A minibinder for general stress protein 26

The starting design is a 75-residue minibinder with an N-terminal loop followed by four helices. Its target is general stress protein 26 from Bacillaceae, and the modelling leaves it uncertain how the binder sits on that protein. All structures and binding outcomes here are computed predictions, not laboratory measurements.

Target sequence: MNNQNVKETVLKILDDHQIGTLATVEGNKPYSRYMTFFHDELTLYTATNIQTHKVKDIETNPHVHILIGYTFDGTGDEYIEIEGEASIHQEEDMKKRLWNDHLKPWFEGPEDPNYTVLKITPIEIRLKNTRDAKVHHLDLKK

Starting binder: GRLGPTPAMEEEDQKSPEAKKVFAEIKATLKELFAQGAKSQKQKARLRRLAAEAYRLNPAQFMLFADFVQDVLDR

This is the structural model for those sequences.
């Protein structure tokens, strides 16, 4: 696959699969949980409560890893691995841009002080389980 | 691209209108738990039941905060 085809496949996976894992680091220990992700191009976003352990992990070590795309209810699922850096955002503009009906059960509104946006800037993206049985590294500079 | 639900996520929402009621009950239960310092075992039991229903009805919406719900239950 050429780089443009890899990118298109990655973006389709992100459109079709919103639930993935977010791995964070506390000291030398990894911790992971399922999250629902949104995206703008290859930059990922999710919402969280500022009081969670994942936010404290990210404040100390911004390196994160995301696994997304595999649903286990079919054979041959392509999926992606994202190595990234997470940043914590409580700016009103960012919080309003992500605010949607899915967040209403968890927060009083887009100005809720616990409402926090995690922005994941990709460092490396790998596309796996393709028909050619190769791992494709997406060139983020093209 | 705009930030927000994908087309797949919006389609799932329309398949489960009952989920809105369950998520509203989760919100109310969380508020009661925080008012009591997360100590009420009755409210925790209610939260567990509601979380299982929420996952069944709209997993993408629930998974936004599944780890937060579990943290509350473990307190």
């Amino acid at each position: 696959m050429n780089n443009q085809n890899v990118k298109e496949t990655v973006l389709k996976i992100l459109d079709d699969h919103q639930i993935g894992t977010l791995a964070t680091v506390e000291g030398n220990k990894p911790y992971s949980r399922y999250m629902t992700f949104f995206h703008d191009e290859l930059t990922l976003y999710t919402a969280t409560n500022i009081q969670t352990h994942k936010v404290k992990d990210i404040e100390t070590n911004p390196h994160v890893h995301i696994l997304i795309g595999y649903t286990f209810d079919g054979t041959g699922d392509e999926y992606i691995e994202i190595e990234g850096e997470a940043s914590i955002h409580q700016e009103e503009d960012m919080k309003k841009r992500l605010w949607n009906d899915h967040l209403k059960p968890w927060f009083e509104g887009p100005e809720d002080p616990n409402y926090t946006v995690l922005k994941i800037t990709p460092i490396e993206i790998r596309l796996k389980n393709t028909r050619d049985a190769k791992v494709h590294h997406l060139d983020l500079k093209k | 691209g705009r930030l927000g639900p994908t087309p797949a996520m919006e389609e799932e929402d329309q398949k489960s209108p009952e989920a809105k009621k369950v998520f509203a009950e989760i919100k109310a239960t969380l508020k009661e738990l925080f008012a009591q310092g997360a100590k009420s075992q009755k409210q925790k039991a209610r939260l567990r039941r509601l979380a299982a229903e929420a996952y069944r009805l709209n997993p993408a919406q629930f998974m936004l905060f599944a780890d937060f719900v579990q943290d509350v239950l473990d307190r």

Each variant is built from, and compared with, the best design so far, called the template. All replacements are in the binder.

A8Y, in helix 1, scores below the template. A small, helix-favoring side chain becomes a bulky aromatic one, but neither design is placed reliably enough to tie the loss to a contact.

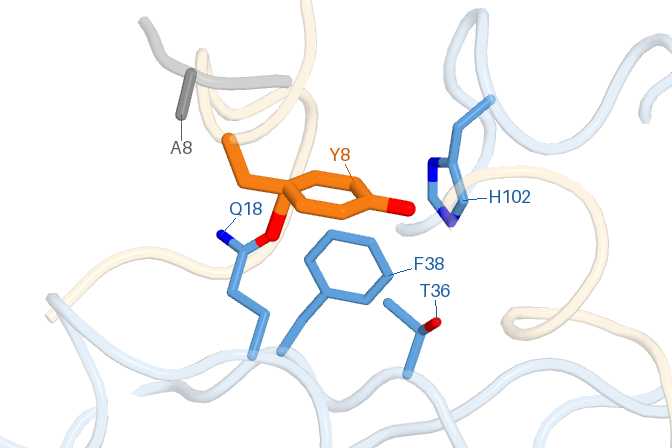
A8Y near target Q18, T36, F38 and H102, with the old binder laid onto the new pose, the old side chain gray, the new one orange and target residues blue. Throughout, dashed lines are the polar contacts of just the one model drawn; only those that persist from model to model count as bonds in the text.

L30F, in helix 2, scores about level with the template, and leucine stays. The ring adds size to an already hydrophobic position without settling where the binder sits.

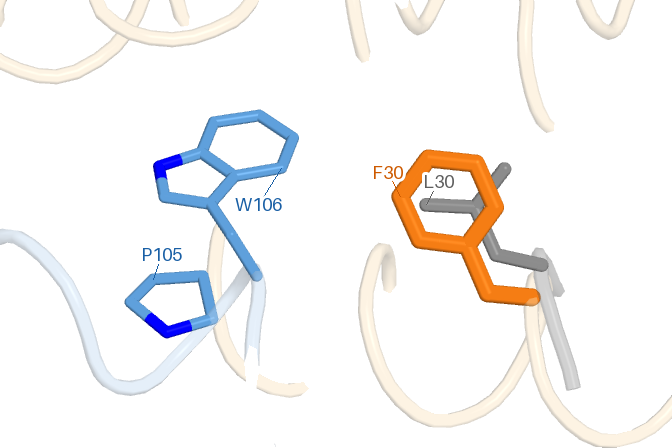
L30F beside target P105 and W106.

With K27I, also in helix 2, predicted stability is much the same. Trading a flexible, positive side chain for a branched hydrocarbon leaves the pose uncertain, and lysine is retained.

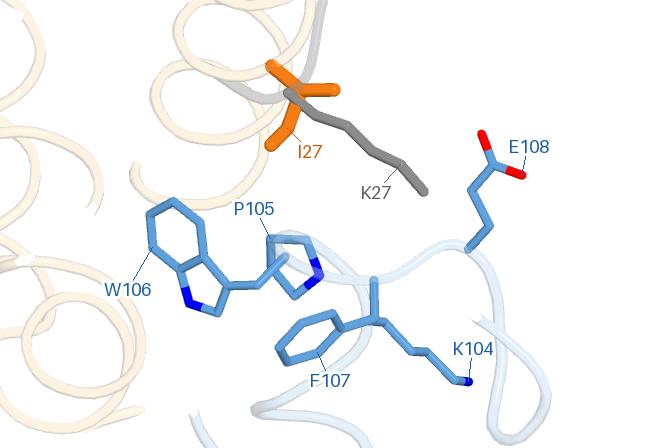
K27I with the target stretch from K104 to E108.

D13S is predicted to destabilize the complex. Serine removes a negative charge from helix 1 and offers little nonpolar surface, though there are no dependable contacts to show whether either matters.

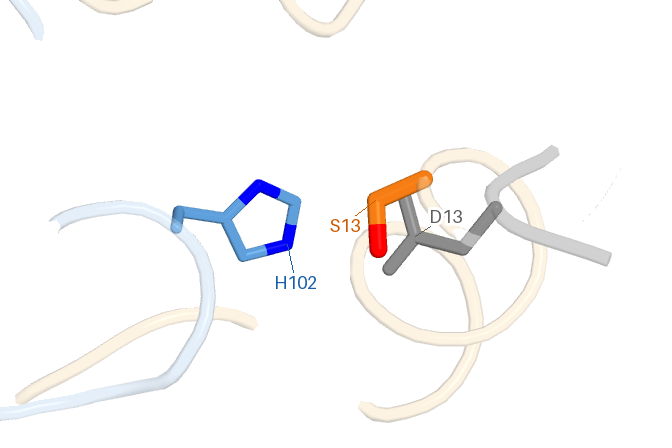
D13S near target H102, with the old binder overlaid on the new pose.

P5F, in the N-terminal loop, makes little difference to the score and is set aside. Exchanging proline's backbone constraint for an aromatic side chain produces no clear binding mode.

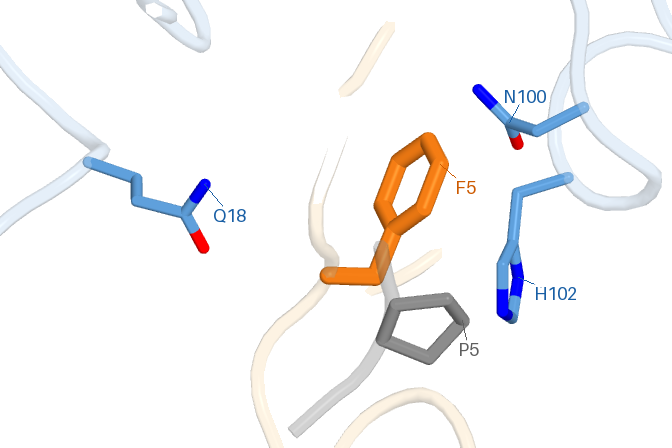
P5F near target Q18, N100 and H102, with the old binder overlaid.

Next door, G4M scores below the template. Methionine could restrict loop shapes open to glycine, but that is conjecture while the binder's placement is unresolved.

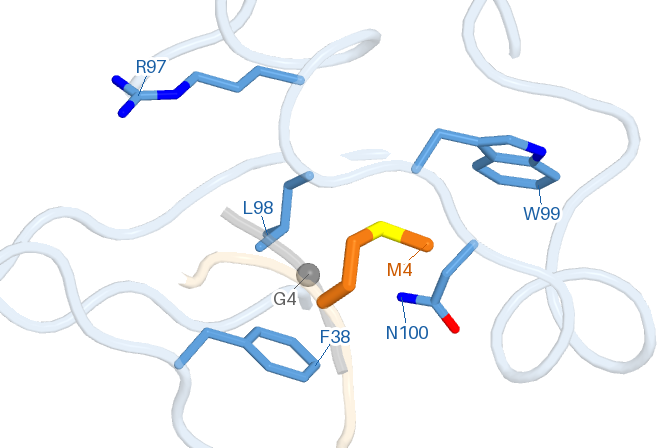
G4M with target F38 and R97 through N100.

Together, P59I and V69L are predicted to destabilize the complex. Both add hydrophobic bulk to helix 4. No reliable interface emerges, and the loss cannot be assigned to either replacement alone.

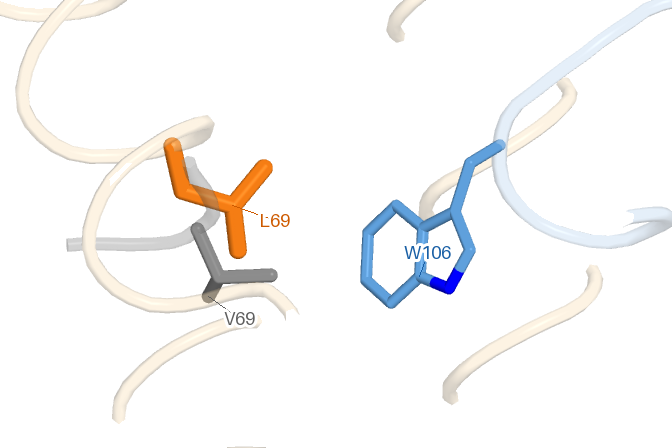
V69L beside target W106.

D67E, in helix 4, scores below the template. The charge is conserved and the side chain grows by one methylene, so reach or shape may matter, although the poses are too doubtful to identify a partner.

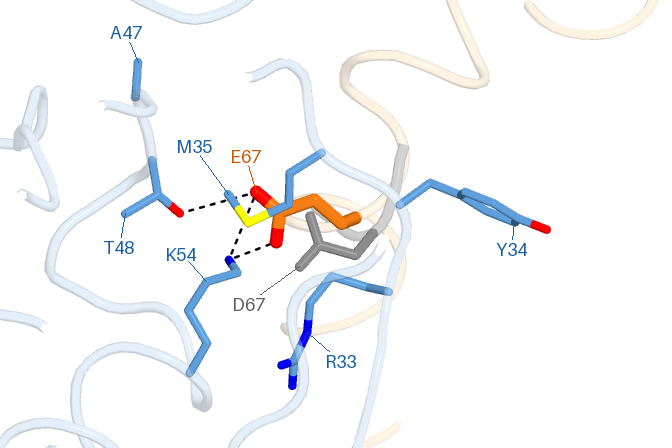
D67E among target residues including R33, M35, T48 and K54.

D13M scores on a par with the template and is not kept. The pose remains unsettled. Since methionine and serine both remove the charge, its removal alone seems unlikely to explain the loss with D13S.

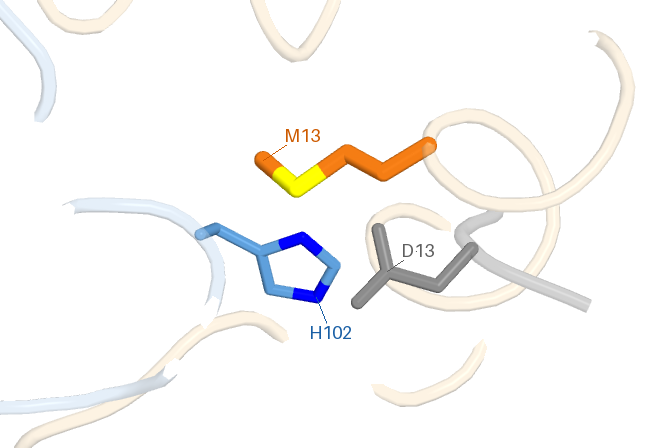
D13M beside target H102.

Pairing G4F with D13Y leaves predicted stability about unchanged, so the template stands. The two rings bring no trustworthy placement, and their effects could be individually neutral or could cancel.

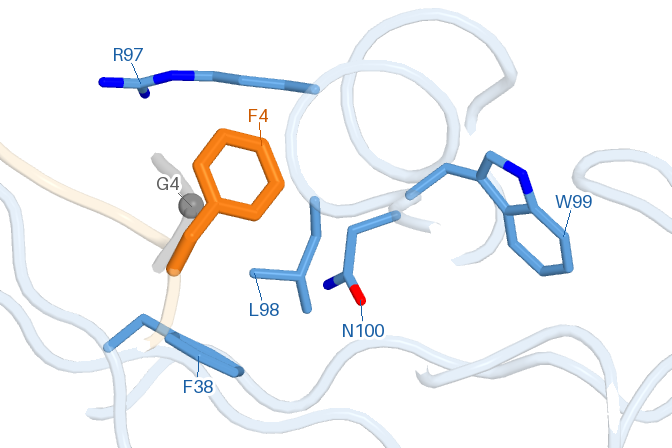
G4F with target F38 and R97 through N100.

A8N scores below the template. Asparagine, like tyrosine, favors a helix less than alanine does, which might account for both losses at this position. The uncertain contacts offer no explanation.

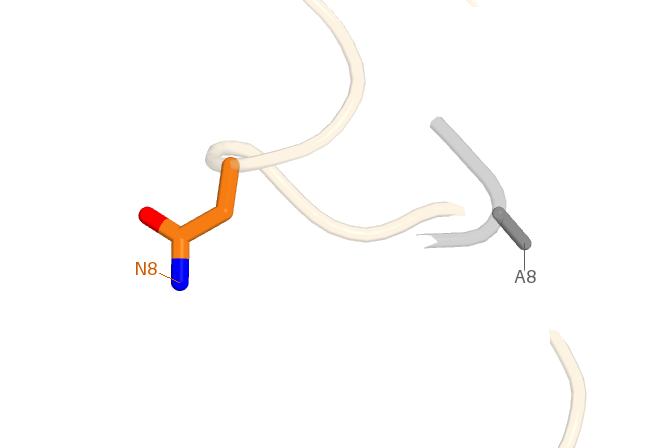
A8N with the old binder overlaid and no target residue near enough to draw.

In helix 4, F65V is predicted to destabilize the complex. Valine gives up the aromatic ring and branches close to the backbone, which helices tolerate poorly. Without a dependable pose, the cause stays open.

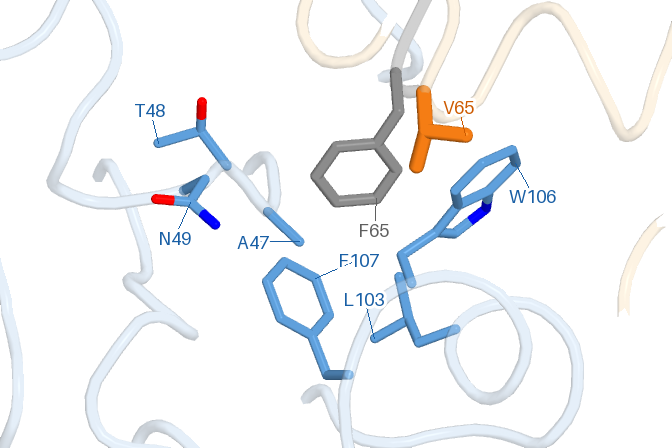
F65V among target residues including A47, L103, W106 and F107.

F68I, a turn further along helix 4, scores above the template and is carried forward. The previously unplaced binder now takes a well-defined position, with I68 resting against target N49 and T52. These polar residues also present carbon surfaces for packing, and a compact aliphatic side chain may fit them more easily than a broad, rigid ring.

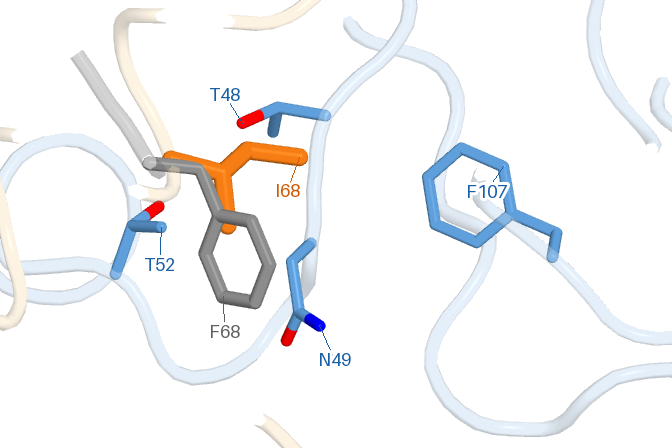
F68I with target T48, N49, T52 and F107.

R2I scores about the same as the new template, and arginine stays. R2 only grazes target F38, whereas I2 makes a main-chain hydrogen bond to the backbone of target R97. That bond does not use the isoleucine side chain, which suggests that neither side chain contributes much here.

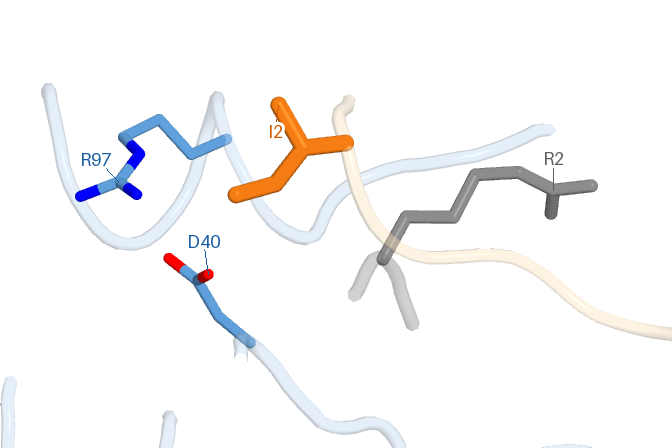
R2I near target D40 and R97, with the old binder overlaid.

F65G is predicted to stabilize the complex greatly and joins F68I in the template. F65 lies against target A47, L103, W106 and F107, while glycine merely brushes W106. Elsewhere, binder L3 gains packing against target Y45 and R97, and binder P5 against target N100. Binder K27 loses its contact with target W106, as does binder D67 with target R33.

One reading is that the ring, despite its contacts, holds the binder in a less favorable position, and that removing it lets the N-terminal loop settle. Smaller is not automatically better, given the loss with valine. Its branched side chain may still obstruct, although it was tried with F68 present, so the comparison is imperfect.

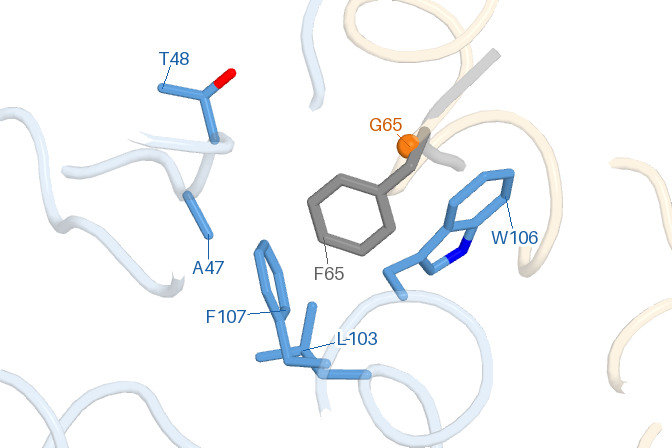
F65G with target A47, T48, L103, W106 and F107.

The variant combining D13L and K15M scores far above the template, and both replacements are kept. In helix 1, leucine lies against target H102, as aspartate did. In the following loop, K15 has no consistent partner, while M15 lightly touches target P105. Binder E10 gains a hydrogen bond to target H102, and binder P5 and M9 leave that histidine and meet target F38 and Q18, respectively. Binder L64 loses contact with target F38.

Leucine may cover the histidine ring better than a carboxylate that prefers water, and methionine suits the nonpolar surface of proline. Yet D13M and the pair containing D13Y brought no gain on the starting design, so hydrophobicity at position 13 is not a sufficient explanation. Leucine's shape, M15 or the already settled pose may matter, and no variant separates them.

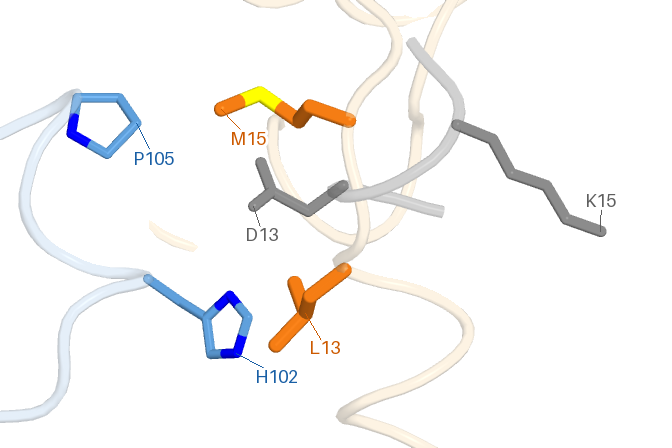
D13L and K15M near target H102 and P105, with the old binder overlaid.

L3E, in the N-terminal loop, is predicted to destabilize the complex and is dropped. Leucine nestles among target F38, H39, Y45, R97 and L98. Glutamate instead forms a salt bridge with R97 and a backbone-to-backbone hydrogen bond with H39, but it also presses against the like charge of target D40. Binder R2 gains a salt bridge to target D15, along with packing and a main-chain hydrogen bond to target H39. The new polar contacts apparently cannot repay the lost hydrophobic packing and the likely repulsion.

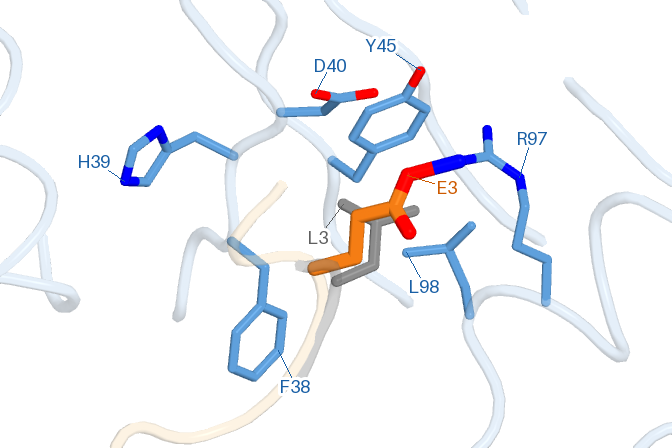
L3E with target F38, H39, D40, Y45, R97 and L98.

The best design overall carries D13L, K15M, F65G and F68I. It scores far above the starting design, and its interface is predicted with confidence.

Final binder: GRLGPTPAMEEELQMSPEAKKVFAEIKATLKELFAQGAKSQKQKARLRRLAAEAYRLNPAQFMLGADIVQDVLDR

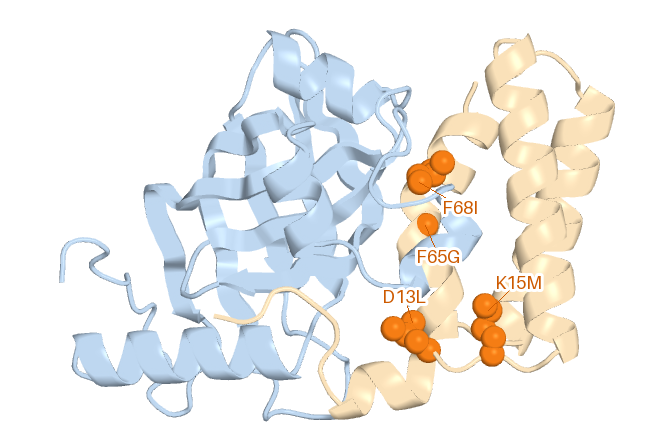
The whole final complex, with the target pale blue, the binder pale orange and side chains that differ from the start as orange spheres.

The predictions favor a binder that surrounds target W106 with hydrophobic side chains, here F23, I26 and L30 from helix 2 and F62 and V69 from helix 4, with binder Q61 adding hydrogen bonds. Nearby they favor less bulk: glycine at binder position 65, and isoleucine at 68 against target T48, N49 and F107. Toward the N terminus they favor a nonpolar L3 in the patch around target F38, Y45 and L98, and the L13 and M15 pair beside target H102 and P105.

Polar contacts complete the modelled interface. Binder E10 hydrogen bonds to target H102, and binder D71 to target H53. Binder D67 pairs with target K54 and hydrogen bonds to target T48, while binder K27 forms a salt bridge with target E108.

The predictions argue against glutamate at binder position 3, close to target D40, and against phenylalanine at 65 or 68. The losses with G4M, A8Y, A8N, D13S, F65V, D67E and the P59I and V69L pair are weaker warnings about this surface, because they arise in a binder with no settled pose.